The target was a DUF721 domain-containing protein from Rikenellaceae, and the sequence used may represent just one domain of it.

Target sequence: MRRKEPIRIGEALDELFKSTPTIARKIAEAKIPDRWPLLVGSVIASYTTRMEVKNGRLFVYISSSVARNEVFMRRAVLKEEINRLSGLEVISTIIVK

Starting minibinder, 80 residues: SNNERFKADIDFYIQSKNGKVITVPLEIEDIPGSKEEAEKAIKLFIEGVEAYVKSFGDFEVVKVEVELILLKSEDDEDEQ

Backbone model:
């Protein structure tokens, strides 16, 4: 009896903790806007009007065409830096608008 | 078949240092055990998540909403 009950609670906990990566991901996503100026510099950050993450895609909206092109050219490096700082693969791609 | 099957909708409201609140909706499809076992596991899970979120340094759980749902109807195969 004793062994049976702890095992079932443990199984329920194991199922619940499968959601922990989702929590960590959402927190990492929420940190991206605060990290952005450090990654791209204050000038590019000042032209960044909106940021959002959808399905592992980071959308960045940049009002200056020069700044937009610079971010576009650095997409792969910026993605790797964001993921490295986050400690997990929070985004798979950056989409520059 | 005497084992009840539960799902849980757990919404964590997490506030960042700058005051933004994010909502993390979790949908747990199949929780084994009795209602009492599921409730105990959810309580322990919430306590663990609260500590985990706080360990990030700039985040805190400020609200949790839980709905534990008994799964029904689709288990009526024997009444065909």
């Amino acid at each position: 009896m004793r062994r049976k009950e702890p095992i079932r609670i443990g199984e329920a906990l194991d199922e619940l903790f499968k959601s922990t990566p989702t929590i960590a991901r959402k927190i990492a996503e929420a940190k991206i806007p605060d990290r952005w100026p450090l990654l791209v510099g204050s000038v590019i950050a000042s032209y960044t009007t909106r940021m959002e993450v959808k399905n592992g895609r980071l959308f960045v909206y940049i009002s200056s065409s020069v700044a937009r092109n610079e971010v576009f050219m650095r997409r792969a490096v910026l993605k790797e830096e964001i993921n490295r700082l986050s400690g997990l693969e929070v985004i798979s791609t950056i989409i520059v608008k | 078949s005497n084992n009840e099957r539960f799902k849980a909708d757990i919404d964590f409201y997490i506030q960042s240092k700058n005051g933004k609140v994010i909502t993390v909706p979790l949908e747990i499809e199949d929780i084994p055990g009795s209602k009492e076992e599921a409730e105990k596991a959810i309580k322990l899970f919430i306590e663990g998540v609260e500590a985990y979120v706080k360990s990030f340094g700039d985040f805190e759980v400020v609200k949790v909403e839980v709905e534990l749902i008994l799964l029904k109807s689709e288990d009526d195969e024997d009444e065909q």

The site was a mostly helical stretch near the target's N-terminus, where nonpolar residues such as Ala12, Leu16, Ile23 and Ile27 lay among polar ones such as Glu15, Ser19 and Lys26. The starting binder covered it mainly with its second strand and first helix, helped by a loop and by Phe59 on its third strand. All structures and binding changes described here were computed predictions, not measurements.

## Variant 1: L26K and F56L

Swapping L26K on the binder's second strand and F56L on its first helix gave a far lower predicted affinity than the start. Leu26 had rested against the target's Ser19, Thr22 and Ile23, and Phe56 against its Ala24 and Ile27. Afterwards the binder could not be placed reliably. A charge beside nonpolar surface and the loss of a broad ring were both plausible causes, but their effects could not be separated.

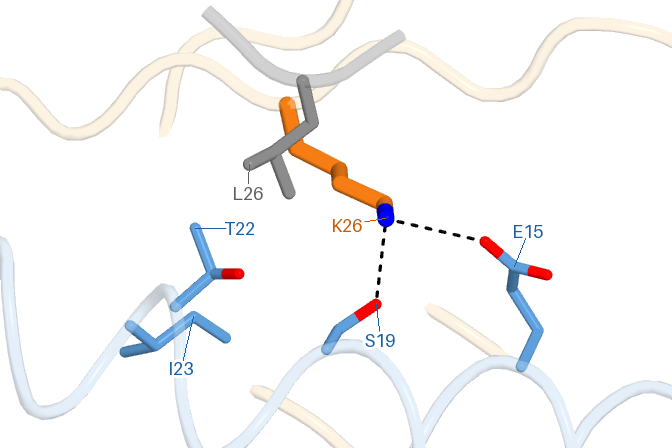
L26K near target Glu15, Ser19, Thr22 and Ile23, with the old side chain in gray, the new one in orange and target residues in blue. Each close-up shows one of several predicted models, with close polar atoms joined by dashes; only those that persist from model to model count as bonds in the text.

## Variant 2: L26F

With L26F alone, predicted affinity stayed about the same, and the starting design was retained. The ring met the same target residues as leucine: Ser19, Thr22 and Ile23. The binder shifted, however, so that its Phe45 gained the target's Glu15 and Ser19 while its Val24 and Ile28 lost the target's Ile23 and Leu16, respectively. A larger nonpolar group apparently fitted, with gains and losses roughly cancelling.

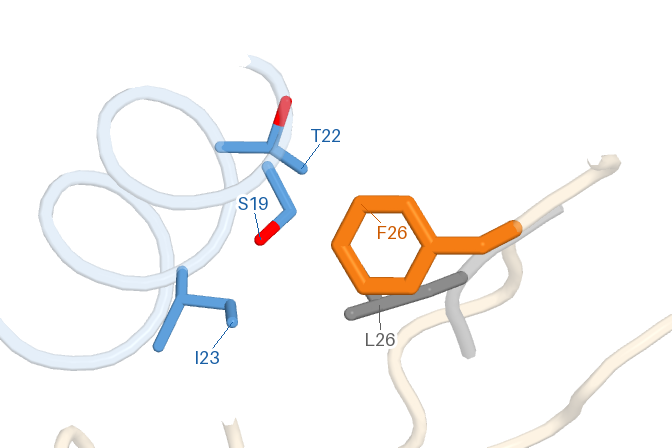
L26F beside target Ser19, Thr22 and Ile23.

## Variant 3: F45Q

The calculation strongly disfavored F45Q, in the binder's first helix. Phe45 had lain against the target's Leu16 and Phe17, and with glutamine there was no dependable bound arrangement. Because this swap came alone, it showed that position 45 mattered. A polar amide probably made a poor cover for that greasy patch, since burying it costs hydrogen bonds to water.

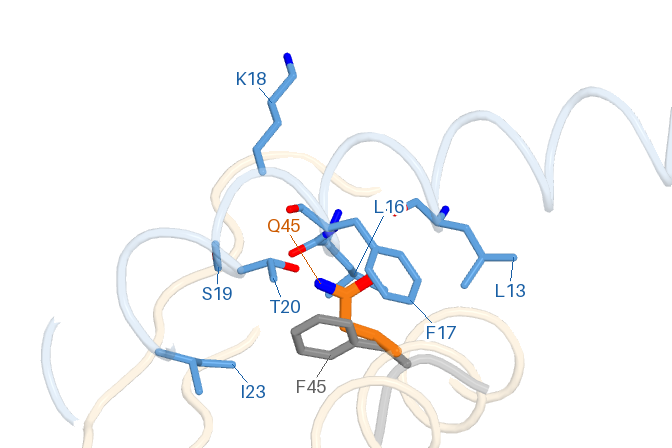
F45Q, overlaid on the earlier design's pose, near target Leu16, Phe17 and Ser19.

## Variant 4: L26Y and F56P

Predicted affinity fell far below the start when L26Y was paired with F56P. The original residues had touched the target around Ile23 and Ile27, respectively, and the new ones had no trustworthy placement. A ring had already been tolerated at binder position 26, so suspicion fell on proline, which lacks the backbone hydrogen-bond donor that a helix needs. Tyrosine's hydroxyl could not be ruled out, though.

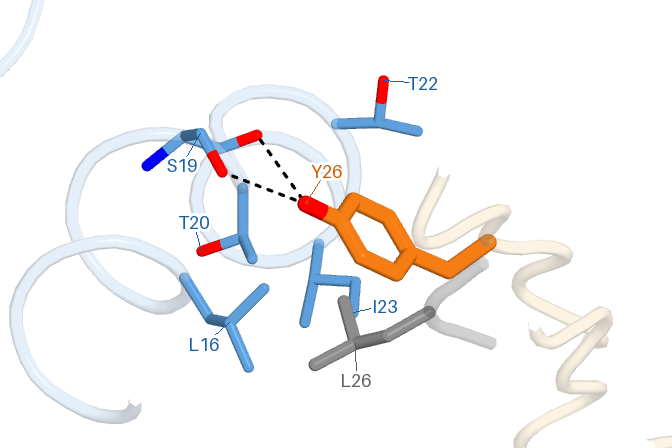
L26Y among target Leu16, Ser19, Thr22 and Ile23.

## Variant 5: D9N

The swap D9N, on the binder's first strand, gave a higher predicted affinity and was carried forward in the best design so far. Neither aspartate nor asparagine touched the target consistently, and elsewhere binder Tyr52 lost its close contact with target Ala24. The swap removed a negative charge with little change in size, but the contacts did not explain the gain.

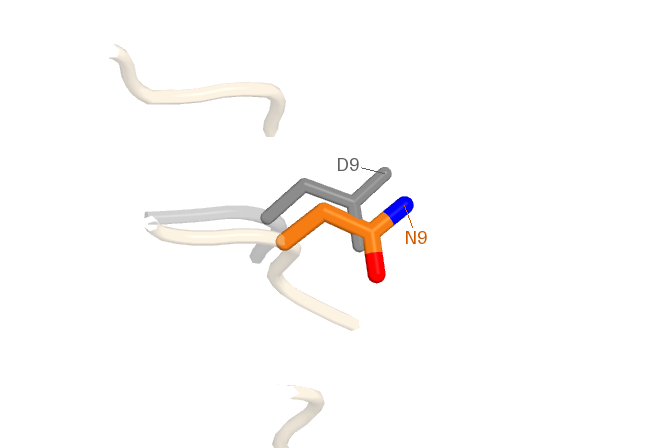
D9N, with no target residue near enough to be drawn.

## Variant 6: I42R and V49Y

Added to the D9N design, the helix swaps I42R and V49Y were heavily disfavored. Binder Ile42 had met target Leu16, and binder Val49 had met target Ile23, both simple hydrocarbon pairings. No convincing complex emerged with the replacements. Arginine may have brought charge into a nonpolar area, or tyrosine may have overfilled a space suited to valine.

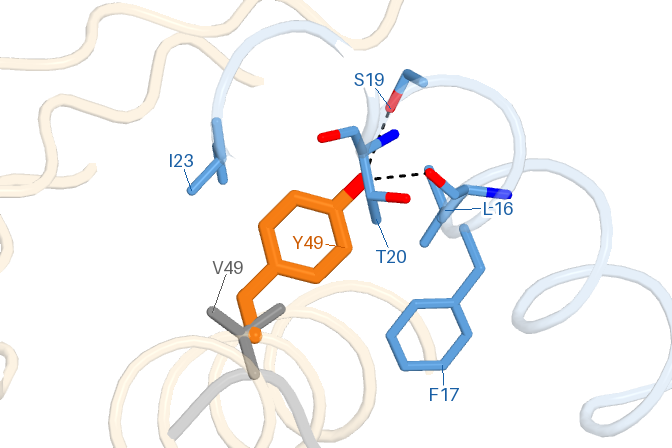
V49Y facing target Leu16, Phe17, Thr20 and Ile23.

## Variant 7: F45K

F45K left predicted affinity much lower than that of the best design so far. The ring that had covered the target's Leu16 and Phe17 was gone, and the binder's position became uncertain. Lysine has a long hydrocarbon stem, but its charged tip is costly to bury. Together with glutamine, it suggested that this position needed a largely nonpolar side chain.

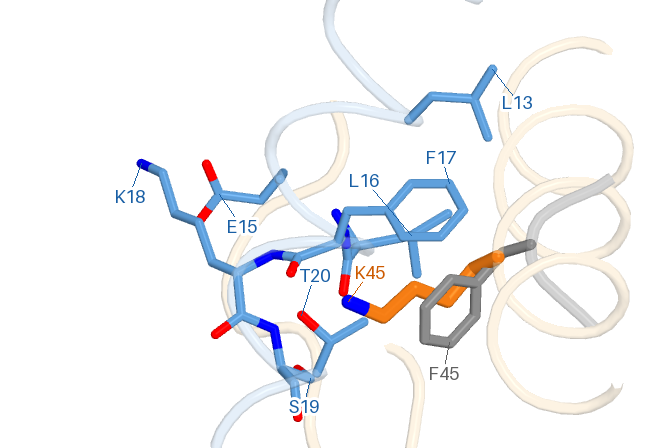
F45K, overlaid on the earlier design's pose, near target Glu15, Leu16 and Phe17.

## Variant 8: I22D and V53Y

Combining I22D on the second strand with V53Y on the helix lowered predicted affinity sharply. Binder Ile22 had leaned on the target's Lys26 and Ala30, and binder Val53 on its Ile27. Although aspartate can pair with lysine, no reliable docking was found. Lost nonpolar contact, aspartate's poor fit to strands or crowding by tyrosine could each have contributed.

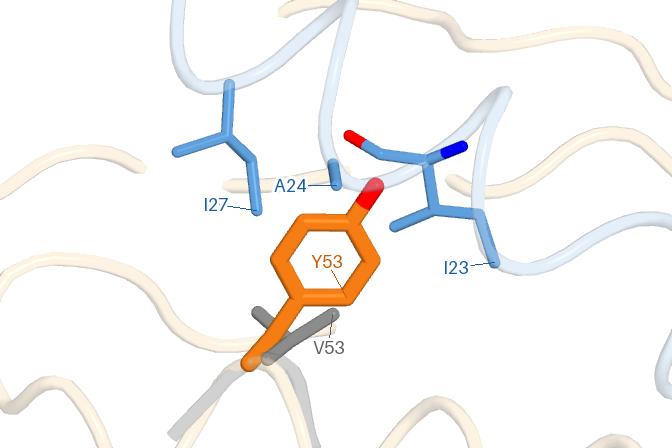
V53Y, overlaid on the earlier design's pose, beside target Ile23, Ala24 and Ile27.

## Variant 9: A41Y and F45L

The helix swaps A41Y and F45L left predicted affinity essentially unchanged and were not kept. Ala41 had contacted the target's Ala12 and Leu13, whereas tyrosine reached its Ile7, Glu11 and Ala12. Leu45 held on to target Leu16 and traded Phe17 for Glu15. Elsewhere, binder Val49 gained target Leu16, while binder Leu26 and Val53 lost some contact. Leucine seemed to preserve the nonpolar cover that glutamine and lysine could not, although one swap might have offset the other.

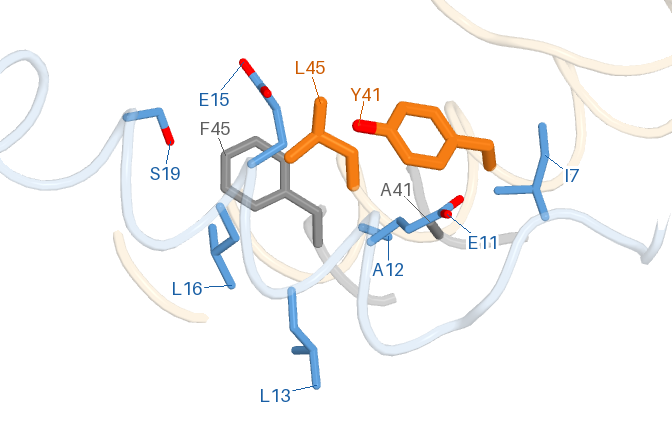
A41Y and F45L along target Ile7, Glu11, Ala12, Glu15 and Leu16.

## Variant 10: E37L and Y52R

A far lower predicted affinity followed E37L and Y52R, both on the helix. Binder Glu37 had sat against the target's Arg8 and Ile9, while binder Tyr52 had only grazed its Thr20 and Ala24. The new complex was too uncertain to interpret. Both swaps made the binder more positive, perhaps unhelpfully near a target stretch rich in lysine and arginine, but charge alone was not shown to be the cause.

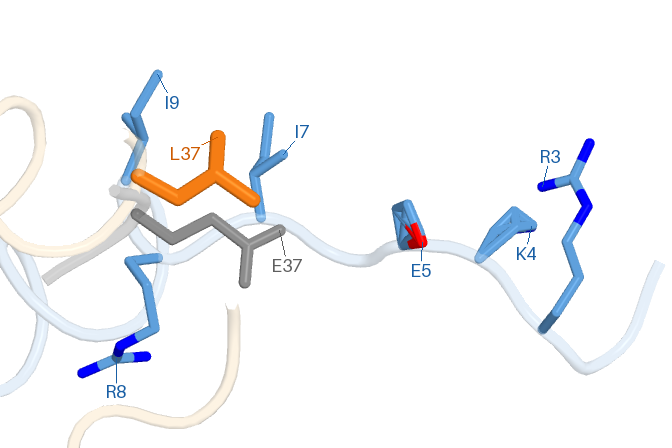
E37L near target Lys4, Ile7, Arg8 and Ile9.

## Variant 11: E37K and A41G

The calculation favored E37K with A41G, and both joined D9N in the best design so far. Lys37 made no lasting contact, where glutamate had met the target's Arg8 and Ile9. Gly41 merely brushed target Ala12, where alanine had met both Ala12 and Leu13. These thinner contacts did not account for the gain. Glycine may have let the helix settle differently, but neither swap was tested alone. The result also argued against a simple penalty for positive charge.

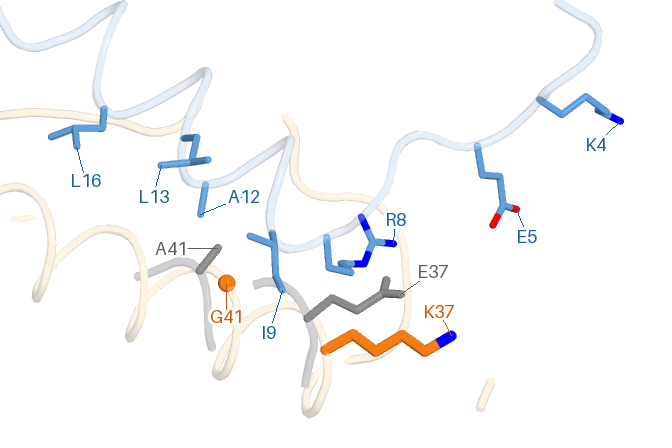
E37K and A41G near target Arg8, Ile9, Ala12 and Leu13.

## Variant 12: I28L and G48R

Against this updated design, I28L on the second strand and G48R on the helix were strongly disfavored. Leu28 touched target Glu15, just as isoleucine had. Gly48 had scarcely reached target Leu16, whereas arginine lay against both Leu13 and Leu16. Pressing a bulky, charged group against leucines was the likelier cost, a reminder that added contact need not be favorable contact.

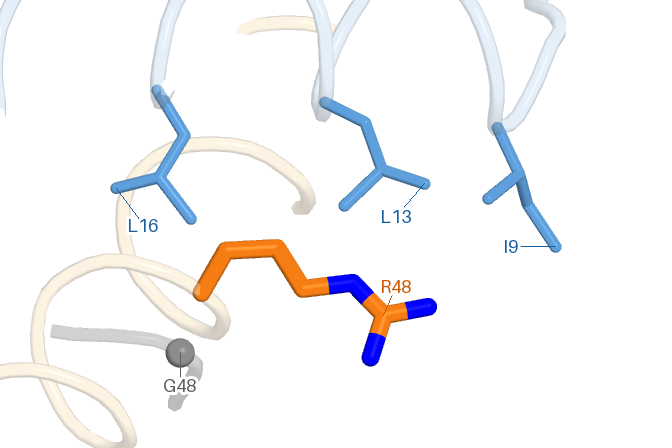
G48R against target Ile9, Leu13 and Leu16.

## Variant 13: K37D and F45Y

Predicted affinity rose with K37D and F45Y, making this the best design so far. Asp37 touched target Pro6, where lysine had lacked a regular partner. Tyr45 kept the contacts that phenylalanine was by then making with the target's Glu15, Leu16 and Ser19, and added a hydrogen bond to Ser19. Tyrosine plausibly suited this border between nonpolar and polar surface, offering a ring to the leucine and a hydroxyl to the serine. The gain nevertheless belonged to the pair of swaps.

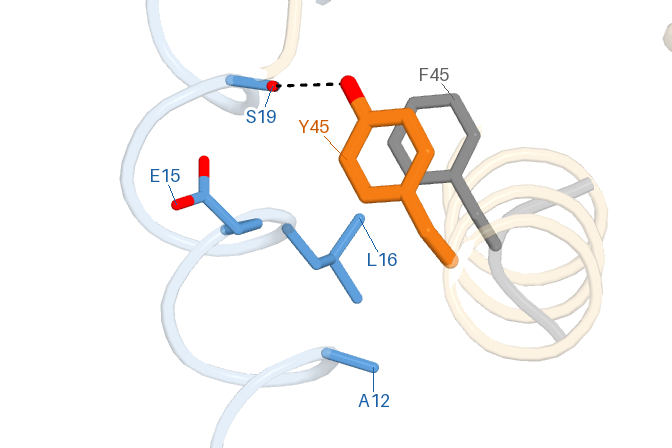
F45Y with target Ala12, Glu15, Leu16 and Ser19.

## Variant 14: P32A

The loop swap P32A made no appreciable difference to predicted affinity and was set aside. Proline had only skimmed the target's Lys4 and Ile7, and alanine made similarly faint contact with its Arg3. Neither proline's rigidity nor these peripheral contacts appeared to matter much.

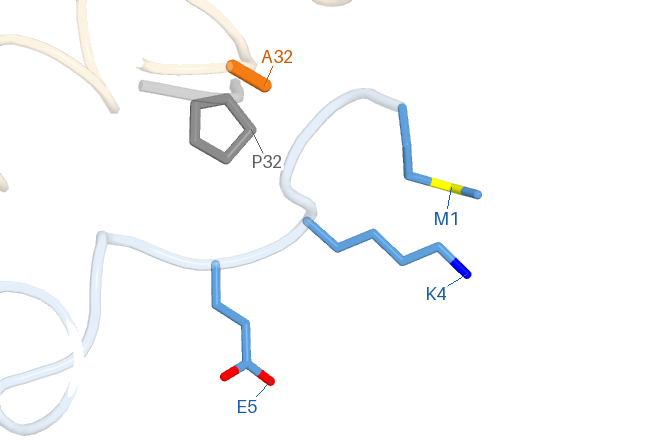
P32A near target Met1, Lys4 and Glu5.

## Variant 15: L26K and Y45L

With L26K and Y45L, predicted affinity was lower than in the best design so far. Lys26 formed a salt bridge with target Glu15 and hydrogen bonds to that residue's backbone and to Ser19, but gave up leucine's contacts with Thr22 and Ile23. Leu45 retained the target's Glu15 and Leu16 while losing Ser19 and its hydrogen bond. The new polar bonds, which must compete with water, apparently did not repay what was lost across the two positions.

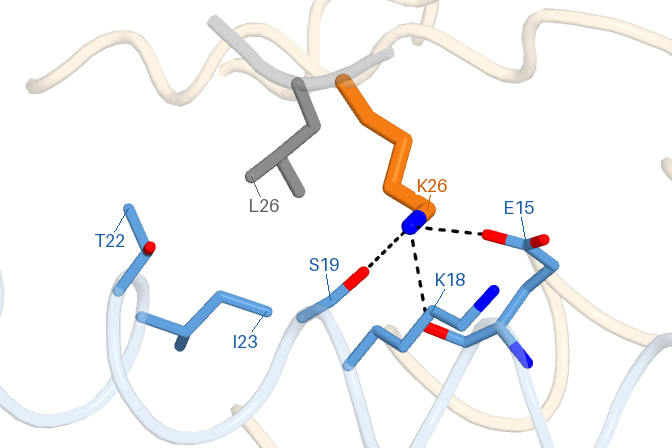
L26K beside target Glu15, Ser19, Thr22 and Ile23.

## Variant 16: G41R and Y52A

The helix swaps G41R and Y52A were disfavored by a wide margin. Binder Gly41 had lightly touched the target's Ile7 and Ala12, and binder Tyr52 had by then settled against its Thr20 and Ile23. The variant had no well-defined bound position. Alanine probably left that second patch uncovered. Arginine may also have interfered, though size alone was a weak explanation, since an earlier variant had accommodated tyrosine at position 41.

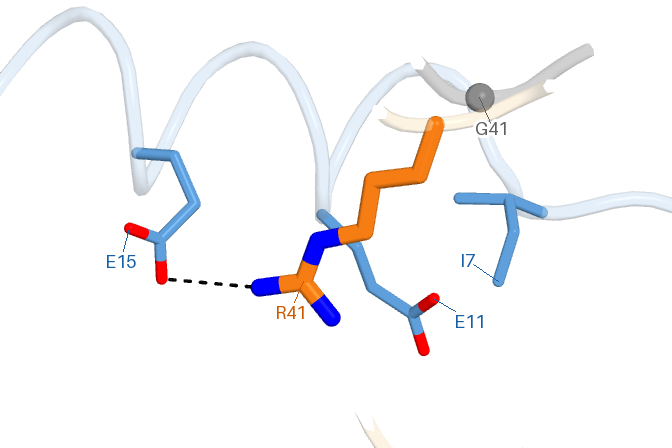
G41R near target Ile7, Glu11 and Glu15.

## The final design and what the target wanted

The best design overall was variant 13, which differed from the start by D9N, E37D, A41G and F45Y. Its predicted affinity was far higher than the start's, and its interface was modelled with confidence.

Final sequence: SNNERFKANIDFYIQSKNGKVITVPLEIEDIPGSKEDAEKGIKLYIEGVEAYVKSFGDFEVVKVEVELILLKSEDDEDEQ

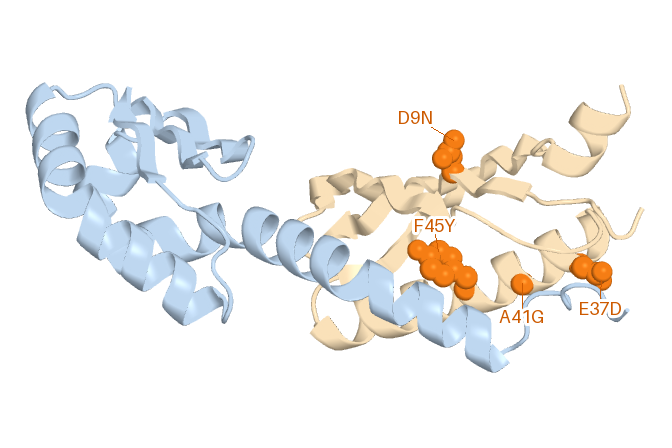
The whole final complex, with the target in pale blue, the binder in pale orange and the side chains that differ from the start as orange spheres.

The predictions favored a largely nonpolar binder face laid along the target's helical surface. At its centre, binder Tyr45 covered the target's Glu15, Leu16 and Ser19 and hydrogen-bonded to the serine. An aromatic ring was the best-supported choice there, while leucine appeared only in pairs that were neutral or disfavored. Further along, binder Val49 met target Leu16 and Ile23, Tyr52 met Thr20 and Ile23, and Phe56 and Phe59 flanked target Ile27. On the binder's second strand, Ile22 and Val24 lay against target Lys26, and position 26 accepted leucine or phenylalanine against target Ile23.

Paired swaps suggested keeping compact nonpolar residues at binder positions 22, 42, 49 and 53 and rings at 52 and 56, though none was tested alone. The calculation also favored Asn9, for reasons the contacts did not reveal, and a design carrying Asp37 and Gly41 toward the edge of the site.

The clearest things to avoid, by these predictions, were glutamine and lysine at binder position 45. More tentatively, they argued against proline within the helix, arginine in place of Gly48, and trading nonpolar contact for charged side chains, even where a salt bridge could form.